Researcher: The target is a DUF4325 domain-containing protein from Gammaproteobacteria: MNSHKTIPVTTEFHPRPKGRYAKDAPGCEKSSGEVFRKQCLVPALREFDSVLVDLTGYNRYGRSFLDEAFGGLISREHFTKAELDKKLTVKHDDVESFISIINERIISAEENRLKE

The starting design is a 75-residue minibinder: MSEFEWEVADAKEVFLMEIEFYGGGPEAYEDLRRFLAELREERRRNPGAEPEDFVDKMHNEALKEFREKLRARNQ

In silico complex, binder last:
Amino acid sequence: MNSHKTIPVTTEFHPRPKGRYAKDAPGCEKSSGEVFRKQCLVPALREFDSVLVDLTGYNRYGRSFLDEAFGGLISREHFTKAELDKKLTVKHDDVESFISIINERIISAEENRLKE
Amino acid sequence: MSEFEWEVADAKEVFLMEIEFYGGGPEAYEDLRRFLAELREERRRNPGAEPEDFVDKMHNEALKEFREKLRARNQ
């Protein structure tokens, strides 16, 4: 591991992340999973050997946000699960469900990728 | 869709996600319905309030209690 980036989501991206796509509603052009993936996740994953995404500080992440941001790494950006296992770590100090949901969305996206 | 209705839909999605994660039953869905009704009542009482702000506050309070109740049931 040569280089590392930590992304504290609530301070570097948005204090209240929500929505799947930028166009879903006013404000989603700054808060959505699509935007987080494109502006923060992909650049970090391509520049650094490892990336920690710290979700702590917000307790209302929805499945749509988590799926588009993290599942979308595979389905939209063409990462593989093997690459993400090497490079990506996600944490939330207070809410356990978010990590489980993110893992499930990544597994589902990988299964779909392998079917193609 | 209004800003309020968007915030309610977002809040509902998060609740449904937690019900699925913890395996909640009919009581959990009743708690969700009550919470959504409380949001609509708050909107009626304070039509000038920003939906994003009061929904965020009320939802965080409700989710904390909800998650605690669901964890206890799963023990």

Where do they meet?

Modeller: Binder helices 1 and 3 face a site that includes the target's basic loop residues R16, K18 and R60, a helix carrying R63 and S64, and a helical stretch from E96 to E104. All structures and outcomes here are computed, not measured.

Researcher: How would M17Y, in helix 1, change the binder's engagement with the target?

Modeller: It is predicted to weaken engagement. Methionine nestles among target G62, R63, F98 and I101. Tyrosine adds a hydrogen bond to the R63 backbone but gives up G62 and F98, and binder E13 loses its hydrogen bonds to target S64. A flexible side chain probably fits better, so methionine stays.

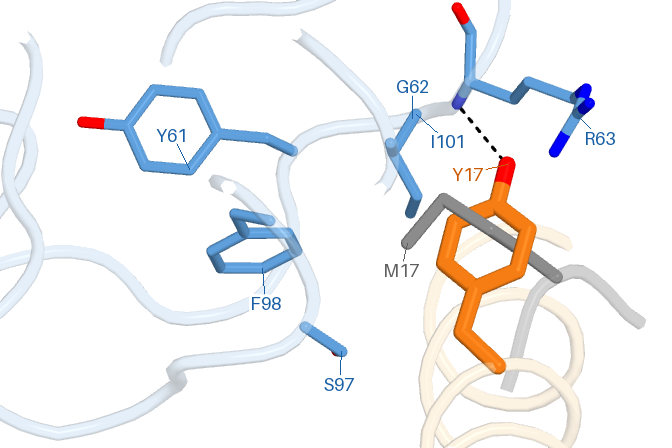
M17Y near target G62, R63, F98 and I101, with the old side chain gray, the new one orange and target residues blue. In every panel, a dashed line is a polar contact in that particular model; the text counts only contacts that most of the models share.

Researcher: Does W6F, also in helix 1, help or hurt?

Modeller: It helps in the prediction and becomes the best design so far. Both rings touch target A25 and C28, but phenylalanine trades G19 for K18. The smaller ring may sit more comfortably along that lysine's hydrocarbon stem.

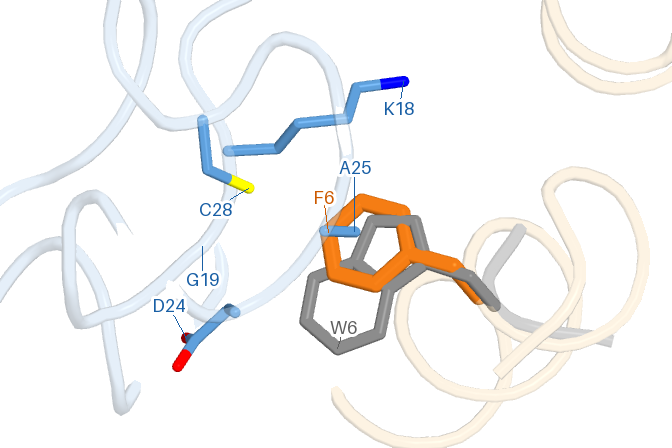
W6F beside target K18, G19, A25 and C28.

Researcher: With F6 in place, is D10E an upgrade?

Modeller: No, a predicted downgrade, so it is dropped. The helix 1 aspartate rests against target K18, whereas glutamate hydrogen-bonds to the target's G19 backbone. With the charge unchanged, the extra length is the likely problem.

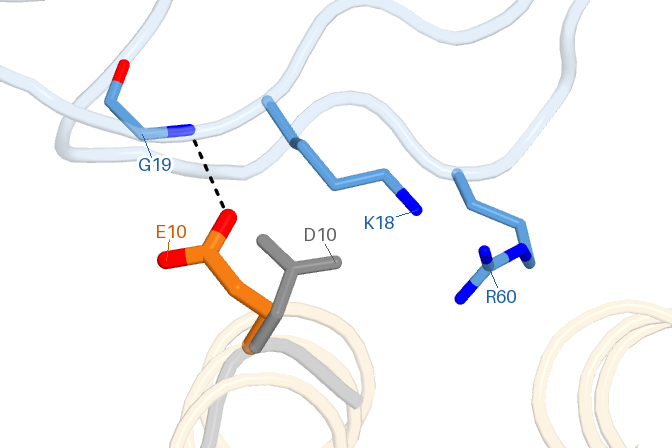
D10E with target K18, G19 and R60.

Researcher: How would N60G, in helix 3, affect engagement?

Modeller: Modelled engagement weakens, and asparagine stays. Binder N60 lies against target R60, which glycine hardly reaches. Glycine may also destabilize the helix.

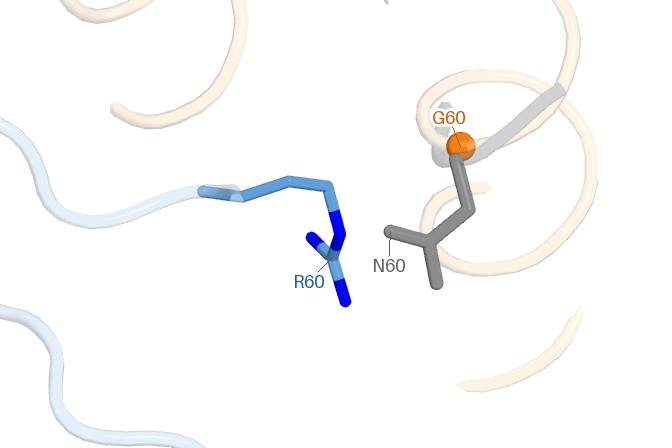
Binder edit N60G next to target R60.

Researcher: Does F21T, late in helix 1, help or hurt?

Modeller: It is predicted to hurt badly and is discarded. Phenylalanine spans target E96, S97 and S100, while threonine reaches only S97. Binder Y22 also loses its hydrogen bond to target E96. This helical surface seems to need broader coverage.

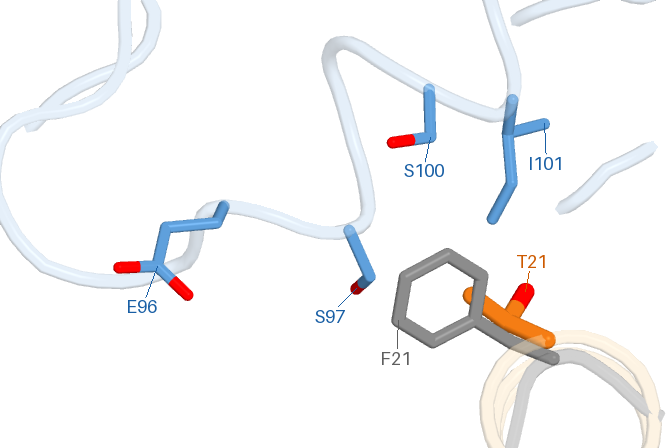
F21T facing target E96, S97, S100 and I101.

Researcher: Is E13Y together with R67L an upgrade?

Modeller: No, a large predicted downgrade, and neither is kept. In helix 1, E13 hydrogen-bonds to the side chain and backbone of target S64, while tyrosine finds no lasting partner. In helix 3, R67 bonds to the target's N59 backbone and touches V95, while leucine only grazes D94. The binder shifts and its F6 loses its contacts. The blame cannot be divided between the edits.

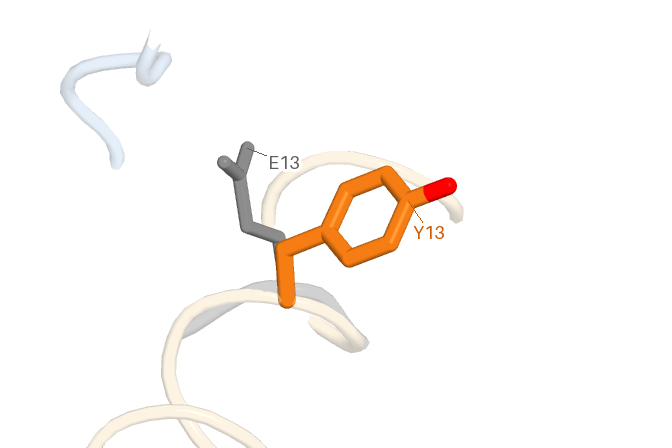
E13Y, with the old binder laid onto the new pose.

Researcher: What would L63I, in helix 3, do to engagement?

Modeller: It sharply weakens predicted engagement, so leucine stays. Leucine leans on target R60, but isoleucine makes no consistent contact, and binder N60 also lets go of that arginine. Branching nearer the backbone probably gives the wrong shape.

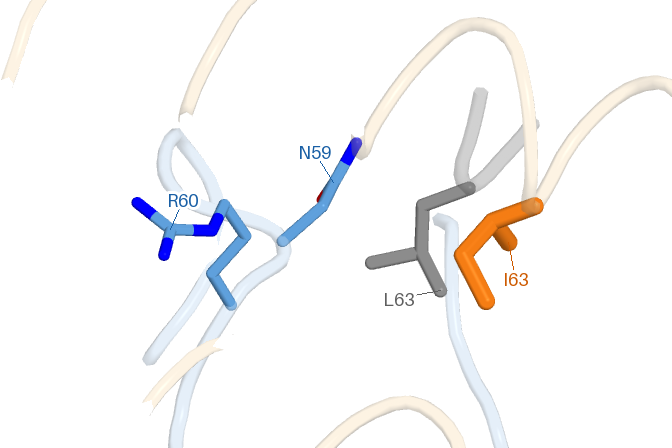
L63I near target N59 and R60.

Researcher: Does F21I help or hurt?

Modeller: It hurts greatly in the model and is rejected. Isoleucine touches target S97 and I101 but leaves E96 and S100, and binder Y22 again loses its hydrogen bond. Taken with threonine, this suggests that the ring's reach matters and that hydrophobicity alone is not enough.

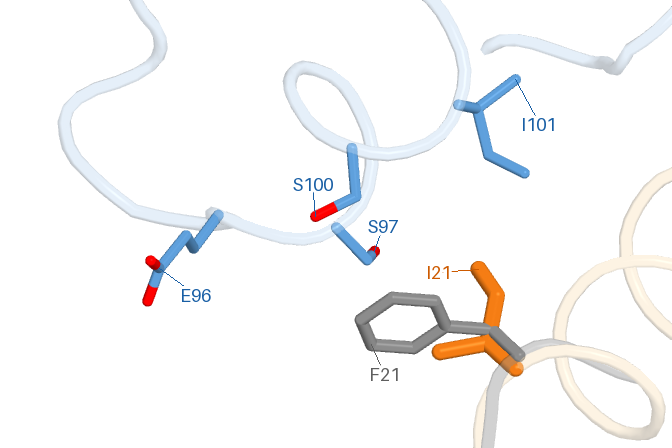
F21I facing target E96, S97, S100 and I101.

Researcher: Is Y22F, next door, an upgrade?

Modeller: No, a computed downgrade, so tyrosine remains. Removing the hydroxyl removes the hydrogen bond to target E96, and the ring no longer settles against the target. In this design, the polar tip appears to hold it there.

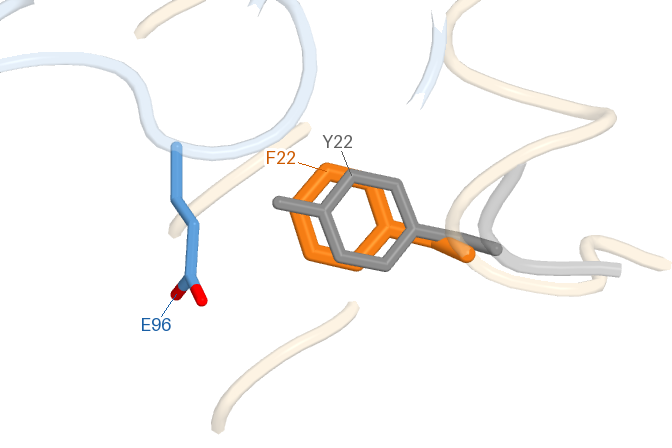
Y22F beside target E96.

Researcher: How would V14S, midway along helix 1, change engagement?

Modeller: It strengthens predicted engagement and joins F6 in the best design so far. Serine keeps valine's contact with target R60 and adds a hydrogen bond to the target's Y61 backbone. Binder E7 and D10 gain salt bridges to R60, though binder Y22 and H59 lose hydrogen bonds. A small hydroxyl plausibly suits the loop's exposed backbone.

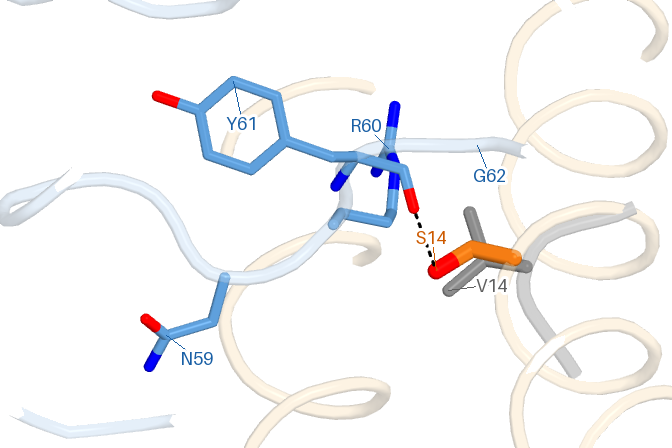
V14S alongside target N59, R60, Y61 and G62.

Researcher: Does combining E7A and E52D help or hurt?

Modeller: The pair is predicted to hurt severely, and both are dropped. Alanine in helix 1 loses E7's salt bridges to target K18 and R60. In helix 3, the shorter aspartate keeps the bridge to target K18 but loses R16. Poorer charge pairing is a likely cause, though this variant isolates neither edit.

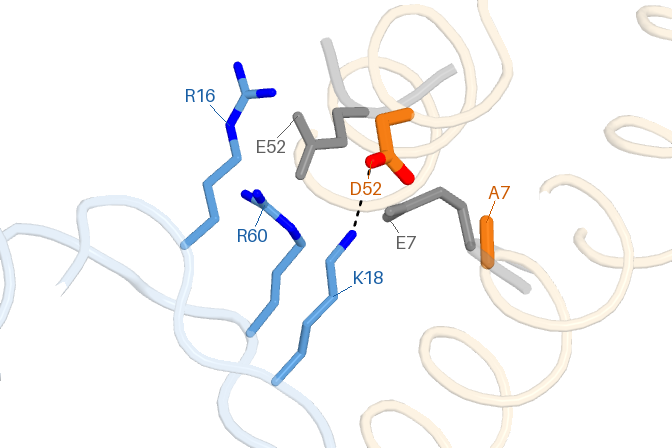
E7A and E52D with target R16, K18 and R60.

Researcher: Is F15L in helix 1, with G25N in a loop, an upgrade?

Modeller: Yes, a predicted upgrade, and both carry forward. Neither position has a stable target contact before or after. Elsewhere, binder N60 gains a hydrogen bond to target N59, and binder R67 bonds to the target's D94 backbone and forms a salt bridge with E96. The effect looks indirect, and the contacts do not reveal which edit matters.

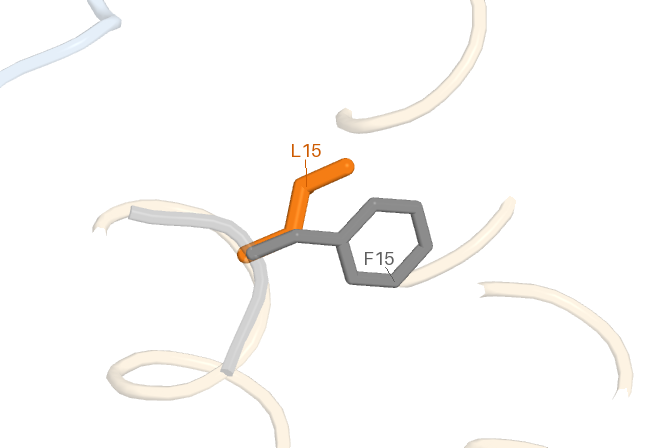
F15L, with no target residue close enough to draw.

Researcher: How would R43Y, in helix 2, alter engagement?

Modeller: Computed engagement weakens, so arginine stays. Neither residue makes sustained contact with the target, and the contacts leave the result unexplained.

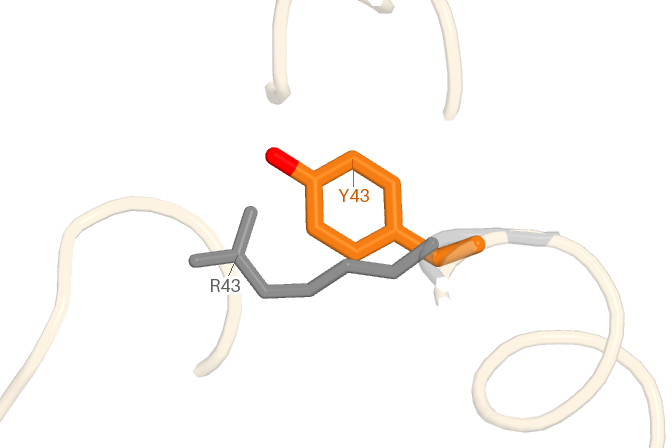
R43Y, with no target residue near enough to show.

Researcher: Does A11S, in helix 1, help or hurt?

Modeller: It hurts badly in the prediction and is set aside. Alanine just brushes target R60. The serine variant cannot be placed reliably on the target, so there are no trustworthy new contacts to explain why.

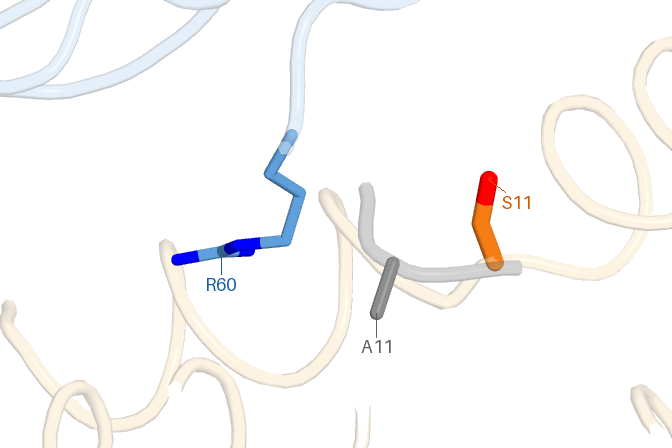
A11S near target R60, with the variant laid onto the earlier design's pose.

Researcher: Is A11L an upgrade?

Modeller: No, a steep predicted downgrade, so alanine stays. Leucine makes fuller contact with target R60, but binder F6 loses target K18 and A25, and binder E13 loses its bond to the target's S64 backbone. The added bulk may disturb how helix 1 sits, though bulk alone hardly explains serine.

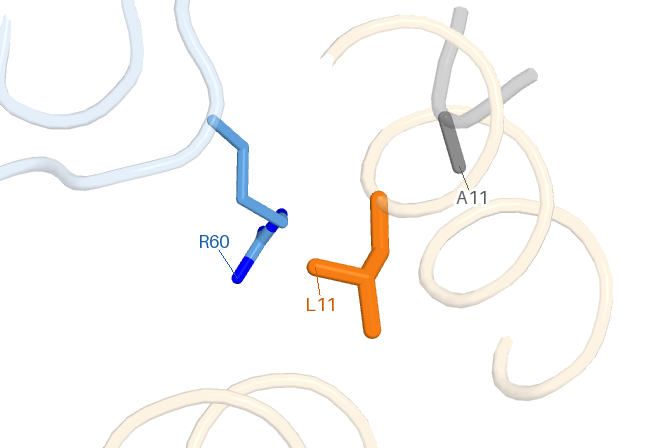
A11L beside target R60.

Researcher: How would E52M change engagement?

Modeller: It weakens predicted engagement and is not kept. Methionine still touches target R16 but cannot form glutamate's salt bridges with R16 and K18. That points to a need for negative charge here.

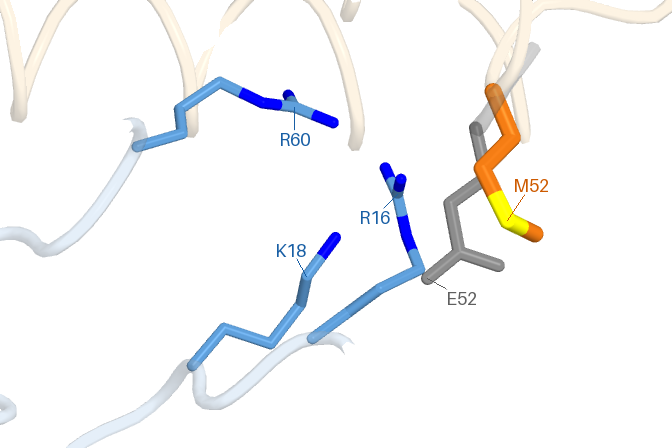
E52M with target R16, K18 and R60.

Researcher: Does D56T, in helix 3, help or hurt?

Modeller: It is predicted to help and is kept. Aspartate's salt bridges with target R16 and R60 give way to a hydrogen bond from threonine to R60. Binder E7, A11 and E13 gain packing against target K18, R60 and S64 respectively, although other helix 1 contacts go. Threonine may allow a better overall fit while neighboring acids still balance the charge.

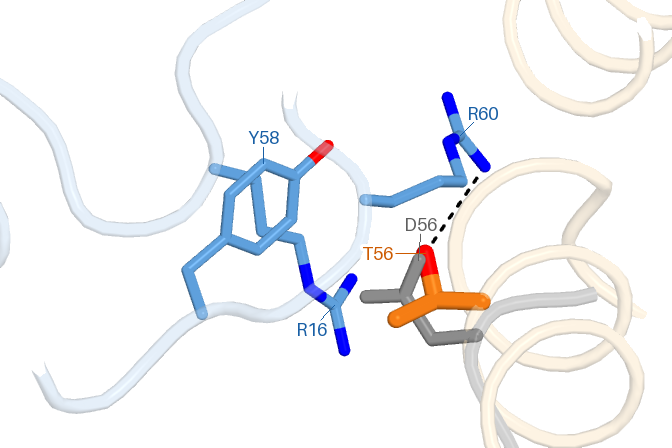
D56T near target R16, Y58 and R60.

Researcher: Which design is best overall?

Modeller: The one carrying W6F, V14S, F15L, G25N and D56T. It is predicted to be far better than the start, with a confidently modelled interface: MSEFEFEVADAKESLLMEIEFYGGNPEAYEDLRRFLAELREERRRNPGAEPEDFVTKMHNEALKEFREKLRARNQ

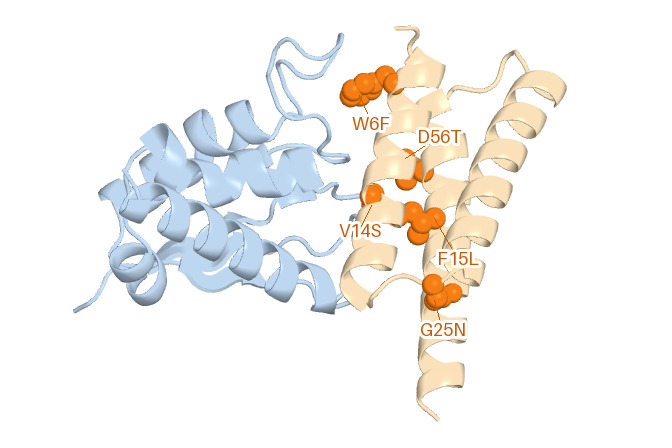
The final complex, with the target pale blue, the binder pale orange and side chains that differ from the start as orange spheres.

Researcher: What does this target want from a binder?

Modeller: The predictions favor acids facing target R16, K18 and R60, supplied by binder E7, D10, E52 and D53. Around R60 they also favor small hydrogen-bonding residues at binder positions 14 and 56, and alanine at 11. Binder E13 pairs with target S64, and binder R67 reaches target D94 and E96.

For packing, they favor phenylalanine at binder position 6 against target K18, A25 and C28, flexible methionine at 17 against target F98 and I101, and the rings of binder F21 and Y22 along the helix bearing target S97.

On the binder, they disfavor tyrosine at 17, smaller branched residues at 21, serine or leucine at 11, a longer acid at 10, and removing the charge at 52 or the hydroxyl at 22. They also prefer binder N60 to glycine and L63 to isoleucine, a sign that even conservative edits must match the local shape.